Scientist: The target is ribosome-binding factor A from Dokdonella, possibly just one domain of it. The site mixes acidic and basic side chains with aromatic rings and exposed strand backbone. How can a nanobody make up for the water it strips from so many polar groups?

The target sequence is: MADFTRSDRVAVQLRKEIAVLVHQAVRDHALPSVSVSDVEVTKDLDVAKVFVTTLLSEQSTVAVKALNEMAFEFRRELSRTLKMRRVPEIRFYYDDSVDRGERIESLLRENPPKDD

The starting nanobody is: QVQLVESGGSLVQPGGSLRLSCAASGRTFDIPRAGWFRQAPGKEREFVAAIDMFFSDTNYADSAKGRFTLSRDNTKNTVYLQMNSLKPDDTAVYYCAALTLLVRHMRVEHIDYWGQGTQVTVSS

Folding the sequences together gives this model.
Amino acid sequence: MADFTRSDRVAVQLRKEIAVLVHQAVRDHALPSVSVSDVEVTKDLDVAKVFVTTLLSEQSTVAVKALNEMAFEFRRELSRTLKMRRVPEIRFYYDDSVDRGERIESLLRENPPKDD
Amino acid sequence: QVQLVESGGSLVQPGGSLRLSCAASGRTFDIPRAGWFRQAPGKEREFVAAIDMFFSDTNYADSAKGRFTLSRDNTKNTVYLQMNSLKPDDTAVYYCAALTLLVRHMRVEHIDYWGQGTQVTVSS
């Protein structure tokens, strides 16, 4: 589609596969429950940024650190299962968008937006 | 357990350049991301630039893109901000910042460690 870049298409494909691998890693390594909220791939296709959430925000440091320590293994597994010539390097980030949504809602209750 | 010390701030003319340094000491092995924020008098502290210490990725605020370059020296635990084409609007105290968690949007509330700040003044 003309409205999708190649990096966008790679991100969609990787999100599905990475979500499976993350689920397996959480179980296998007794990590906190983690959900993949988004995947972004850089335009040069060198890095896939994987955004994750945890049930409790204080679990995010342990979960993100552990997942990043396994990133090489995730990339190797993706290389075996996907027909991609080069799989991007995998980096895990905490997705603070849930926290920001709660903060924005709190601010809106205190300072309702003006009509326009 | 991590201490950040900035240096390099000074008075420069518009169009000039400065290089800021941030030296880290202490238990730095758990710091995946570091960067720079700045605060002009009467304004909120704002993001300038950040580098992923583990993955060597950089990102910049729109006001810094094309003019500022963030780099690091792994052997000295030091992060540098090269500032070119300086404008009076760049006048601020520049703070080195570090956090222990990679986050999607680097914000003031996520920062675990702050430096003391170094003054940059750009005036004609």
């Amino acid at each position: 589609m003309a409205d999708f870049t190649r990096s966008d298409r790679v991100a969609v494909q990787l999100r599905k596969e990475i979500a499976v691998l993350v689920h397996q890693a959480v179980r296998d390594h007794a990590l906190p429950s983690v959900s993949v909220s988004d995947v972004e791939v850089t335009k040069d296709l060198d890095v896939a940024k994987v955004f994750v959430t945890t049930l409790l925000s204080e679990q995010s440091t342990v979960a993100v650190k552990a997942l990043n320590e396994m990133a090489f293994e995730f990339r190797r597994e993706l290389s075996r299962t996907l027909k991609m010539r080069r799989v991007p390097e995998i980096r895990f980030y905490y997705d603070d968008s849930v926290d920001r949504g709660e903060r924005i809602e709190s601010l809106l209750r205190e300072n309702p937006p003006k009509d326009d | 357990q991590v201490q950040l010390v900035e240096s390099g701030g000074s008075l420069v003319q518009p169009g000039g350049s400065l290089r800021l340094s941030c030296a880290a000491s202490g238990r730095t092995f758990d710091i995946p991301r570091a960067g720079w924020f700045r605060q002009a008098p009467g304004k909120e502290r704002e993001f300038v630039a950040a580098i992923d210490m583990f993955f060597s990725d950089t990102n910049y605020a729109d006001s810094a893109k094309g003019r500022f370059t963030l780099s690091r020296d792994n052997t000295k635990n030091t992060v540098y901000l090269q500032m070119n084409s300086l404008k009076p609007d760049d006048t601020a105290v520049y703070y080195c910042a570090a956090l222990t968690l990679l986050v999607r949007h680097m914000r003031v509330e996520h920062i675990d460690y702050w430096g003391q700040g170094t003054q940059v003044t750009v005036s004609s």

Colleague: Each trial tests that by mutating the working design, the best so far, and comparing the two. Structures and outcomes alike are computed: a score for the modelled interface, not an experiment, settles each comparison. Numbering is sequential along each chain, with no antibody scheme.

Scientist: What does T100D do in the binder's CDR3?

Colleague: Predicted affinity is essentially unchanged. Neither threonine nor aspartate holds a steady contact with the target, so the new charge has no evident partner. The starting design stays.

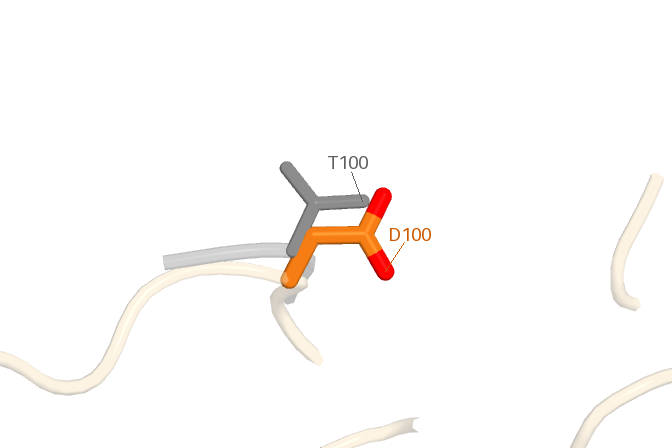
T100D, with no target residue near enough to draw; close-ups show old side chains in gray, new ones in orange and target residues in blue. Throughout, dashed lines are the polar contacts of just the one model drawn; the description keeps to bonds found in a majority of the models.

Scientist: And R33Q, in CDR1?

Colleague: It comes out far ahead in the prediction and becomes the working design. Arg33 has no lasting contact, and glutamine only grazes the target's Tyr93. Elsewhere, binder His105 loses its hydrogen bonds to target Asp96, and binder Glu109 comes near that same acid. Removing a positive charge may help, but these contacts don't explain the gain.

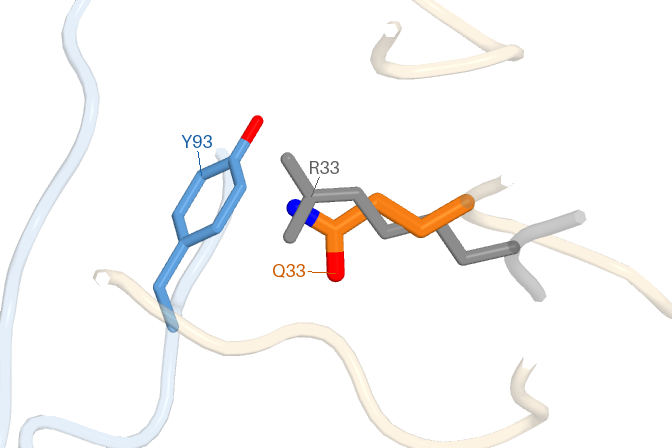
R33Q beside the target's Tyr93.

Scientist: What about R104Y, in CDR3?

Colleague: Computed binding drops sharply. Arg104 forms salt bridges with the target's Asp38, Glu40 and Asp95, lies against its Phe51, and makes a backbone hydrogen bond to its Tyr94. With tyrosine, the complex cannot be placed reliably. A neutral ring presumably cannot satisfy three clustered carboxylates.

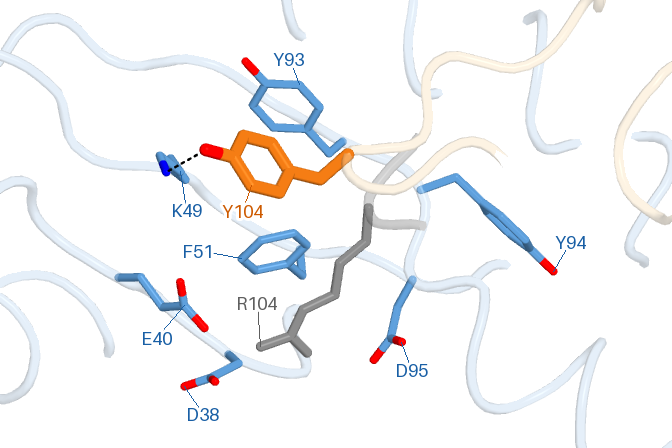
R104Y with target residues including Asp38, Glu40, Phe51 and Asp95.

Scientist: How do D52M in CDR2 and R104L and R107Y in CDR3 fare together?

Colleague: The variant is far inferior by the score, and its binding geometry is uncertain. In the working design, Asp52 hydrogen-bonds to target Tyr93, Arg104 engages the acidic cluster, and Arg107 pairs with target Asp96. All three charges go at once, so the blame can't be divided.

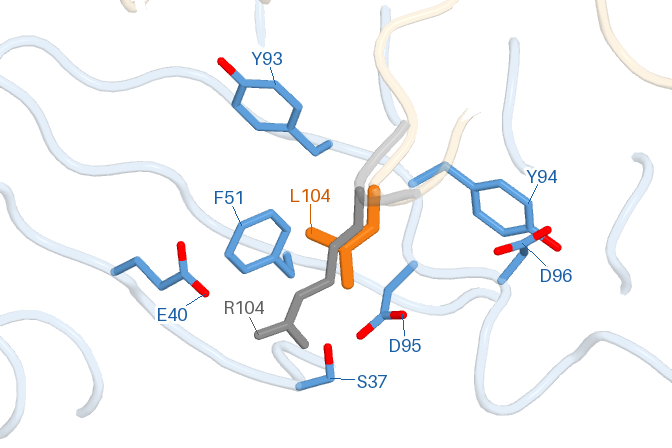
R104L, laid onto the earlier design's pose, near target Glu40, Phe51 and Asp95.

Scientist: What happens with D52W plus L102I and E109Q in CDR3?

Colleague: Predicted affinity decreases greatly, and no dependable pose emerges. Tryptophan puts bulk where Asp52 bonds to target Tyr93. Isoleucine branches next to the backbone where Leu102 bonds to target Tyr94 while resting on Arg91 and Tyr93. Glutamine removes a charge near target Asp96, but any relief is hidden in the combination.

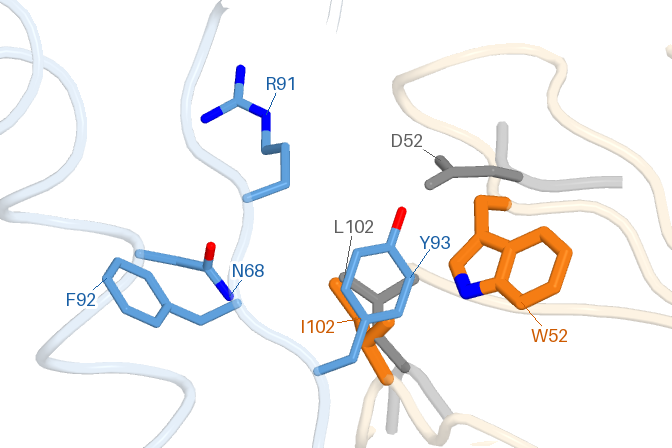
L102I and D52W with target Asn68, Arg91, Phe92 and Tyr93.

Scientist: And R104F alone?

Colleague: It falls far behind in the prediction, again without a trustworthy pose. Phenylalanine could in principle pack against the target's Phe51, but it offers neither charge nor hydrogen-bond donors to the acids that arginine pairs with.

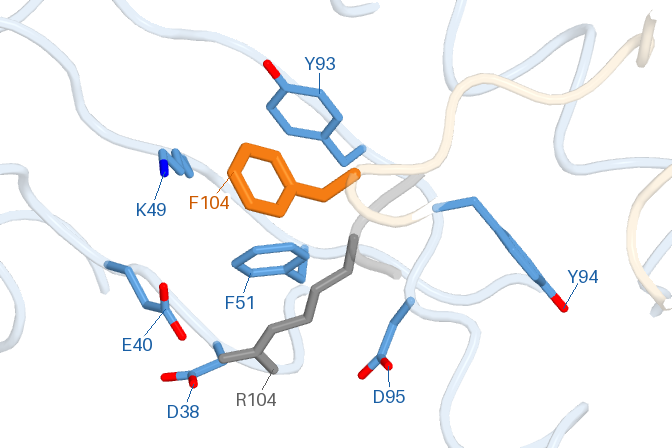
R104F among target Asp38, Glu40, Phe51 and Asp95.

Scientist: What does F54H do in CDR2?

Colleague: Computed binding goes up, and the working design now carries R33Q and F54H. Phe54 rests on the target's Glu89 and Arg91, whereas histidine rests on Arg91 only. Binder Asp52 also trades its packing on target Tyr93 for a salt bridge with Arg91. A smaller, polar ring may suit this charged patch and let that pair form.

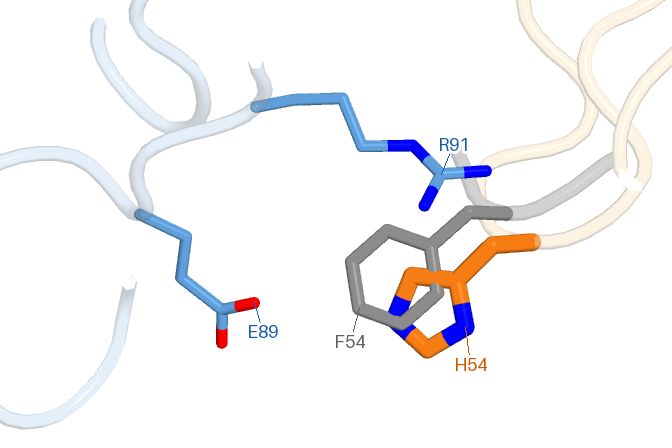
F54H beside target Glu89 and Arg91.

Scientist: How about P32M in CDR1, with L102I and R104A?

Colleague: That set is heavily inferior by the score and yields no reliable arrangement. Pro32 only brushes target Arg91, while Leu102 and Arg104 lie along the target's strand. Alanine cannot reach the acids, which could be enough to explain the loss, though the other mutations may contribute.

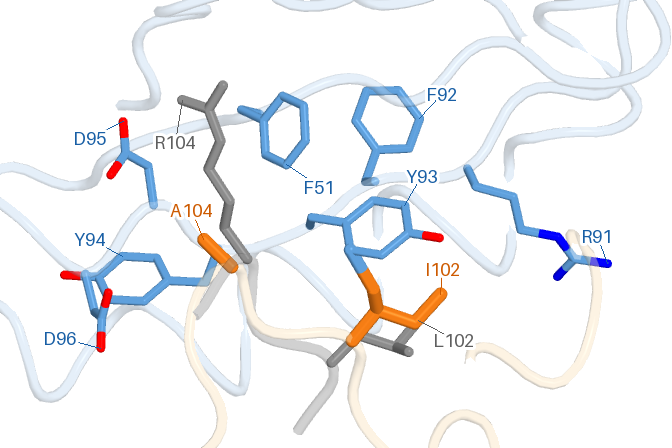
R104A and L102I with target Phe51 and the stretch from Arg91 to Asp96.

Scientist: What comes of R104H?

Colleague: Predicted affinity decreases steeply. Histidine keeps the backbone bond to target Tyr94 and the packing on Phe51, but all the salt bridges to Asp38, Glu40 and Asp95 disappear. It is shorter than arginine and mostly neutral, which suggests that reach and charge matter here.

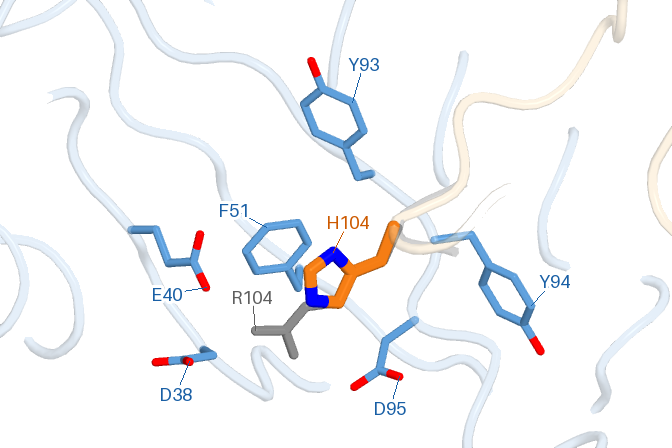
R104H with target Asp38, Glu40, Phe51, Tyr94 and Asp95.

Scientist: And D30E in CDR1, with L102M and V103W in CDR3?

Colleague: They come out well behind in the prediction, by a large margin. Position 30 has no steady contact either way. Met102 keeps leucine's contacts with target Tyr93 and Tyr94 but leaves Arg91, and Trp103 extends valine's packing from Tyr94 to Asp96. Binder Asp52 loses its bridge to Arg91, and binder Leu101 comes off Tyr94. The added bulk may unsettle the loop, but no mutation is isolated.

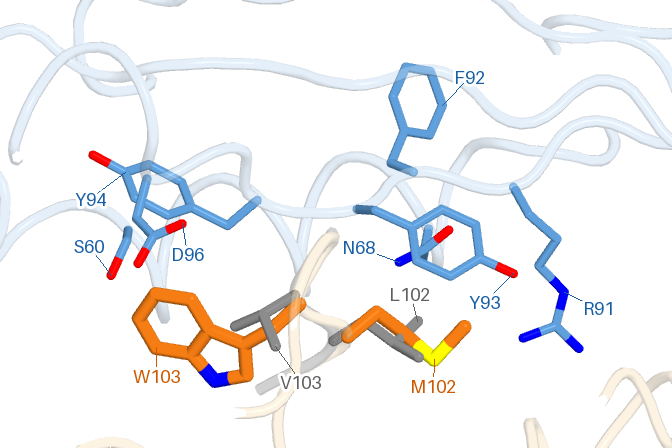
L102M and V103W near target Arg91, Tyr93, Tyr94 and Asp96.

Scientist: What about V103P by itself?

Colleague: Computed binding goes down a long way. Valine packs against target Tyr94, while proline only skims Tyr93, Tyr94 and Asp96. Target Val64 also swaps partners, from binder Leu101 to Leu102. Proline's ring probably distorts a segment whose two neighbouring residues both bond to Tyr94's backbone.

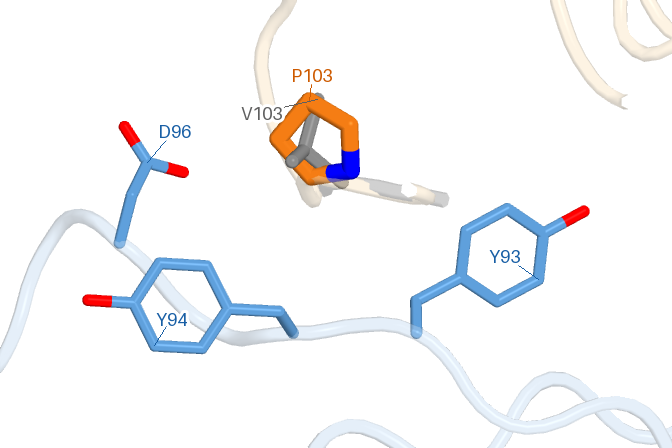
V103P beside target Tyr93, Tyr94 and Asp96.

Scientist: How does D57Q in CDR2 do with E109Y and H110K in CDR3?

Colleague: It is much inferior by the score, with no settled pose. Glutamine cannot keep Asp57's salt bridge to target Lys49. The variant also replaces His110, which hydrogen-bonds to target Asp96, and Glu109, which sits near that acid. Which change matters most is unresolved.

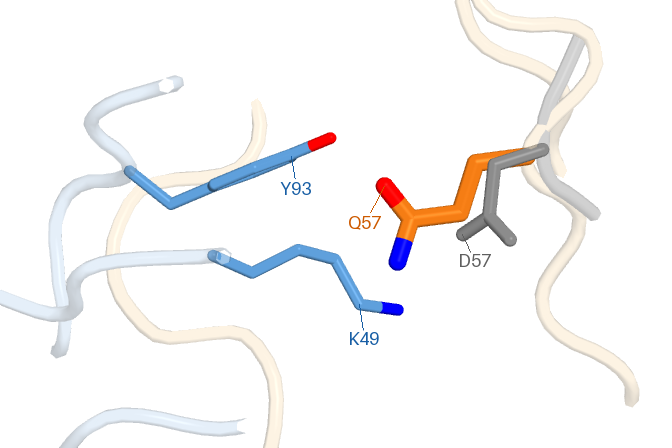
D57Q, laid onto the earlier design's pose, with target Lys49 and Tyr93.

Scientist: And H105R, in CDR3?

Colleague: The prediction puts it about level, so the working design keeps histidine. Both side chains only lightly touch the target's Asp96 and Ser97. Placing an arginine near an acid does not guarantee a salt bridge, and none forms here.

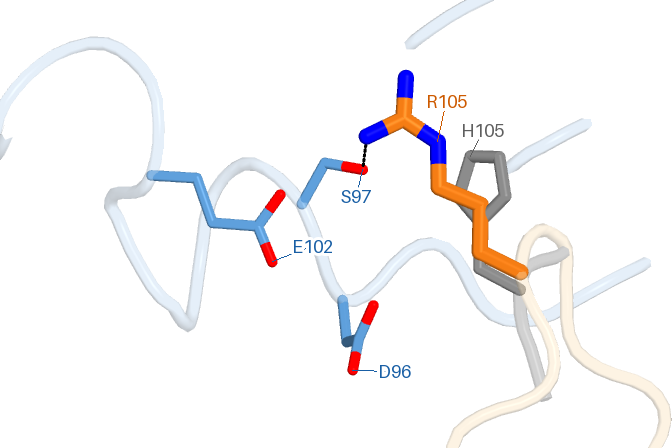
H105R near target Asp96, Ser97 and Glu102.

Scientist: What follows from A34M in CDR1, with L102G and V103G?

Colleague: There is a large decrease in predicted affinity. Position 34 makes no steady contact before or after. The glycines give up the packing on target Arg91, Tyr93 and Tyr94, and position 102 loses its backbone bond to Tyr94. The pose shifts, with binder Asp52 switching from target Arg91 to Lys49. A stripped, more flexible loop is a plausible cause, though Met34 can't be excluded.

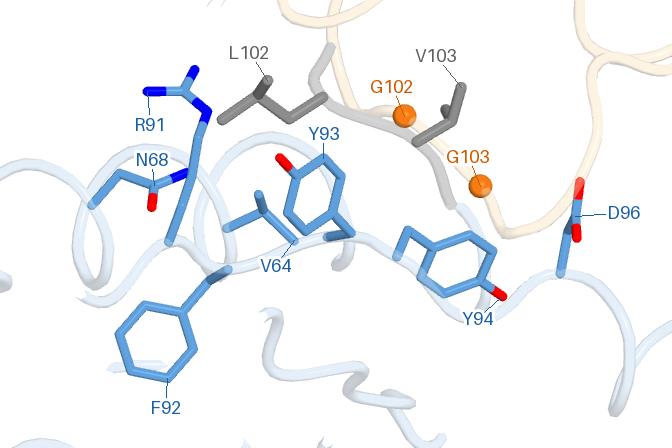
L102G and V103G with target residues including Arg91, Tyr93 and Tyr94.

Scientist: What does T100V do?

Colleague: Computed binding holds steady, and threonine stays. Valine has a similar shape without the hydroxyl, and neither keeps a contact with the target. Together with the aspartate result, this suggests a tolerant position.

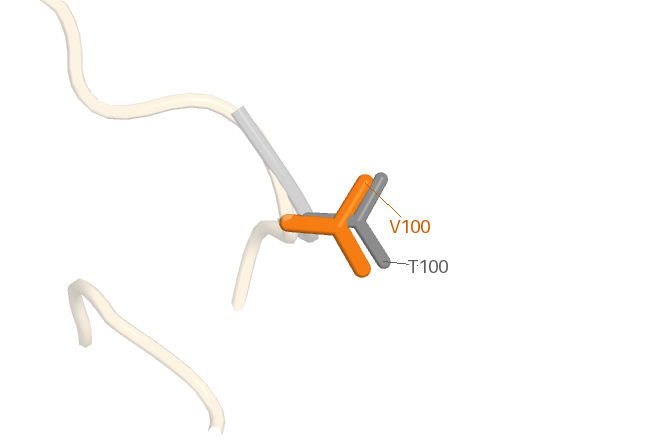
T100V, with no target residue close enough to draw.

Scientist: And L101F, L102T and V103W, side by side in CDR3?

Colleague: The trio comes out behind in the prediction. Phe101 keeps leucine's contacts with target Ser60, Thr61, Val64 and Tyr94, and adds Lys65. Thr102 leaves Arg91 but gains a hydrogen bond to the backbone of target Phe92, and Trp103 again reaches Asp96. The new contacts bring no net benefit, and they don't reveal which mutation is costly.

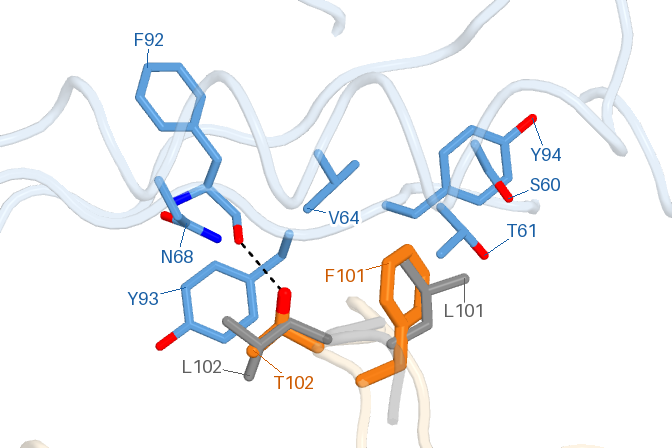
L101F and L102T near target Ser60, Thr61, Val64, Phe92 and Tyr94.

Scientist: How does F55H fare in CDR2?

Colleague: It roughly ties by the score, so phenylalanine remains. Histidine keeps the packing on target Val47 and Arg91, and hydrogen-bonds to Glu89 where phenylalanine lies against it. That bond may simply offset the cost of burying a more polar ring.

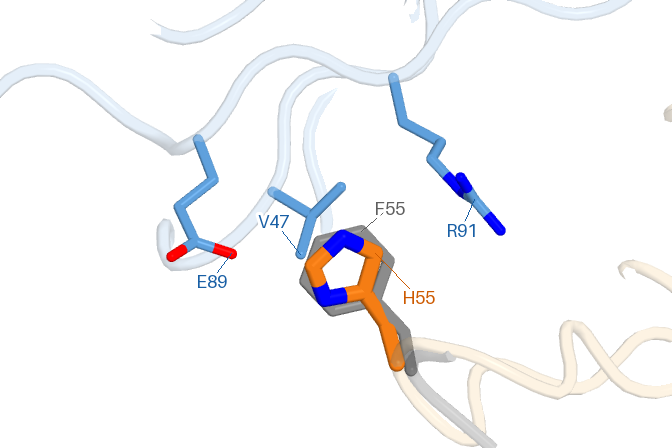
F55H with target Val47, Glu89 and Arg91.

Scientist: What about R104I?

Colleague: Computed binding goes down sharply. Isoleucine packs on target Phe51 and Asp95 and preserves the backbone bond to Tyr94, but forms no salt bridges. As with histidine, packing and backbone pairing appear insufficient without the positive charge.

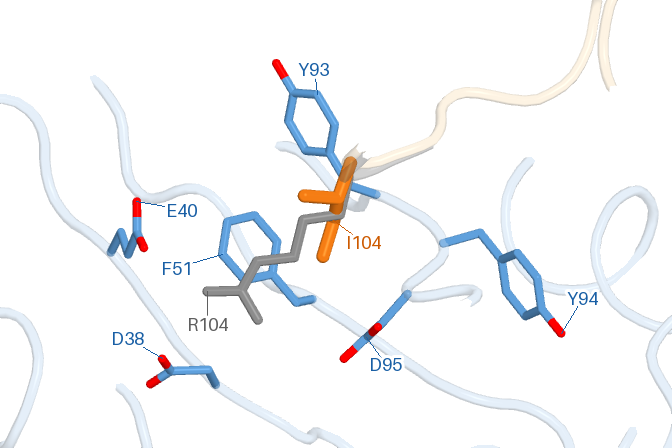
R104I among target Asp38, Glu40, Phe51 and Asp95.

Scientist: And P32A with L102E and I111V, the latter two in CDR3?

Colleague: Predicted affinity increases, and all three join the working design. Glu102 keeps the packing on target Tyr93 and the backbone bond to Tyr94, and turns leucine's contact with Arg91 into a salt bridge. Binder Asp52 gives up Arg91 and packs on Tyr93 again, while binder His54 gains hydrogen bonds to target Glu89 and Arg91. Ala32 loses proline's faint touch on Arg91, and position 111 has no steady contact either way. The new polar network is a likely explanation, but no variant separates the three mutations.

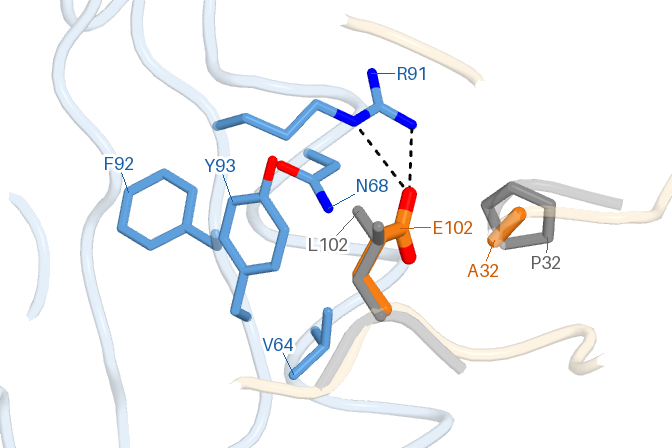
L102E and P32A with target residues including Arg91, Phe92 and Tyr93.

Scientist: Which design is best overall?

Colleague: That one, carrying P32A, R33Q, F54H, L102E and I111V. It is far superior to the start by the score, and its interface is predicted with confidence.

Its sequence is: QVQLVESGGSLVQPGGSLRLSCAASGRTFDIAQAGWFRQAPGKEREFVAAIDMHFSDTNYADSAKGRFTLSRDNTKNTVYLQMNSLKPDDTAVYYCAALTLEVRHMRVEHVDYWGQGTQVTVSS

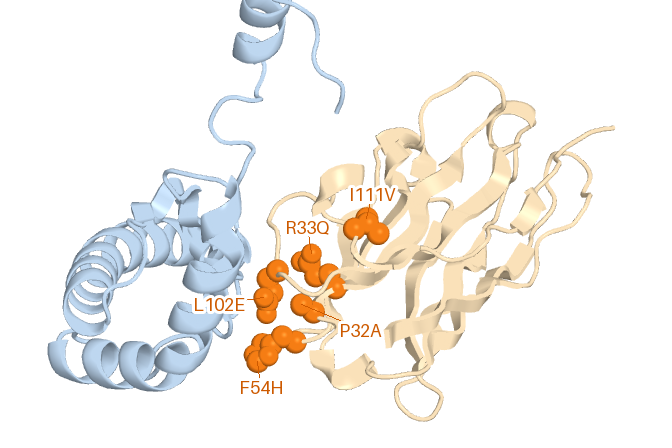
The final complex, with the target in pale blue, the binder in pale orange and side chains that differ from the start as orange spheres.

Scientist: So what does this target want from a binder?

Colleague: The predictions favor a CDR3 that pairs with the backbone of target Tyr94 through binder positions 102 and 104. The clearest preference is arginine at 104, facing target Asp38, Glu40 and Asp95; every variant replacing it falls far behind. Leu101 supplies hydrophobic packing on the target's helix around Val64, and Val103 supplies compact packing on Tyr94.

Around target Glu89 and Arg91, the predictions favor polar partners: histidine at binder position 54 and, less certainly, glutamate at 102. Either phenylalanine or histidine serves at 55, and glutamine is preferred to arginine at 33 for unclear reasons. Binder Asp52 bonds to target Tyr93, Asp57 to Lys49, and Arg107 and His110 to Asp96, although these four are only ever mutated in combinations. Positions 100 and 105 tolerate the substitutions tried.

The predictions argue against neutral side chains at 104 and proline at 103. With less certainty, they also discourage tryptophan at 103, glycines at 102 and 103, and removing several polar partners at once.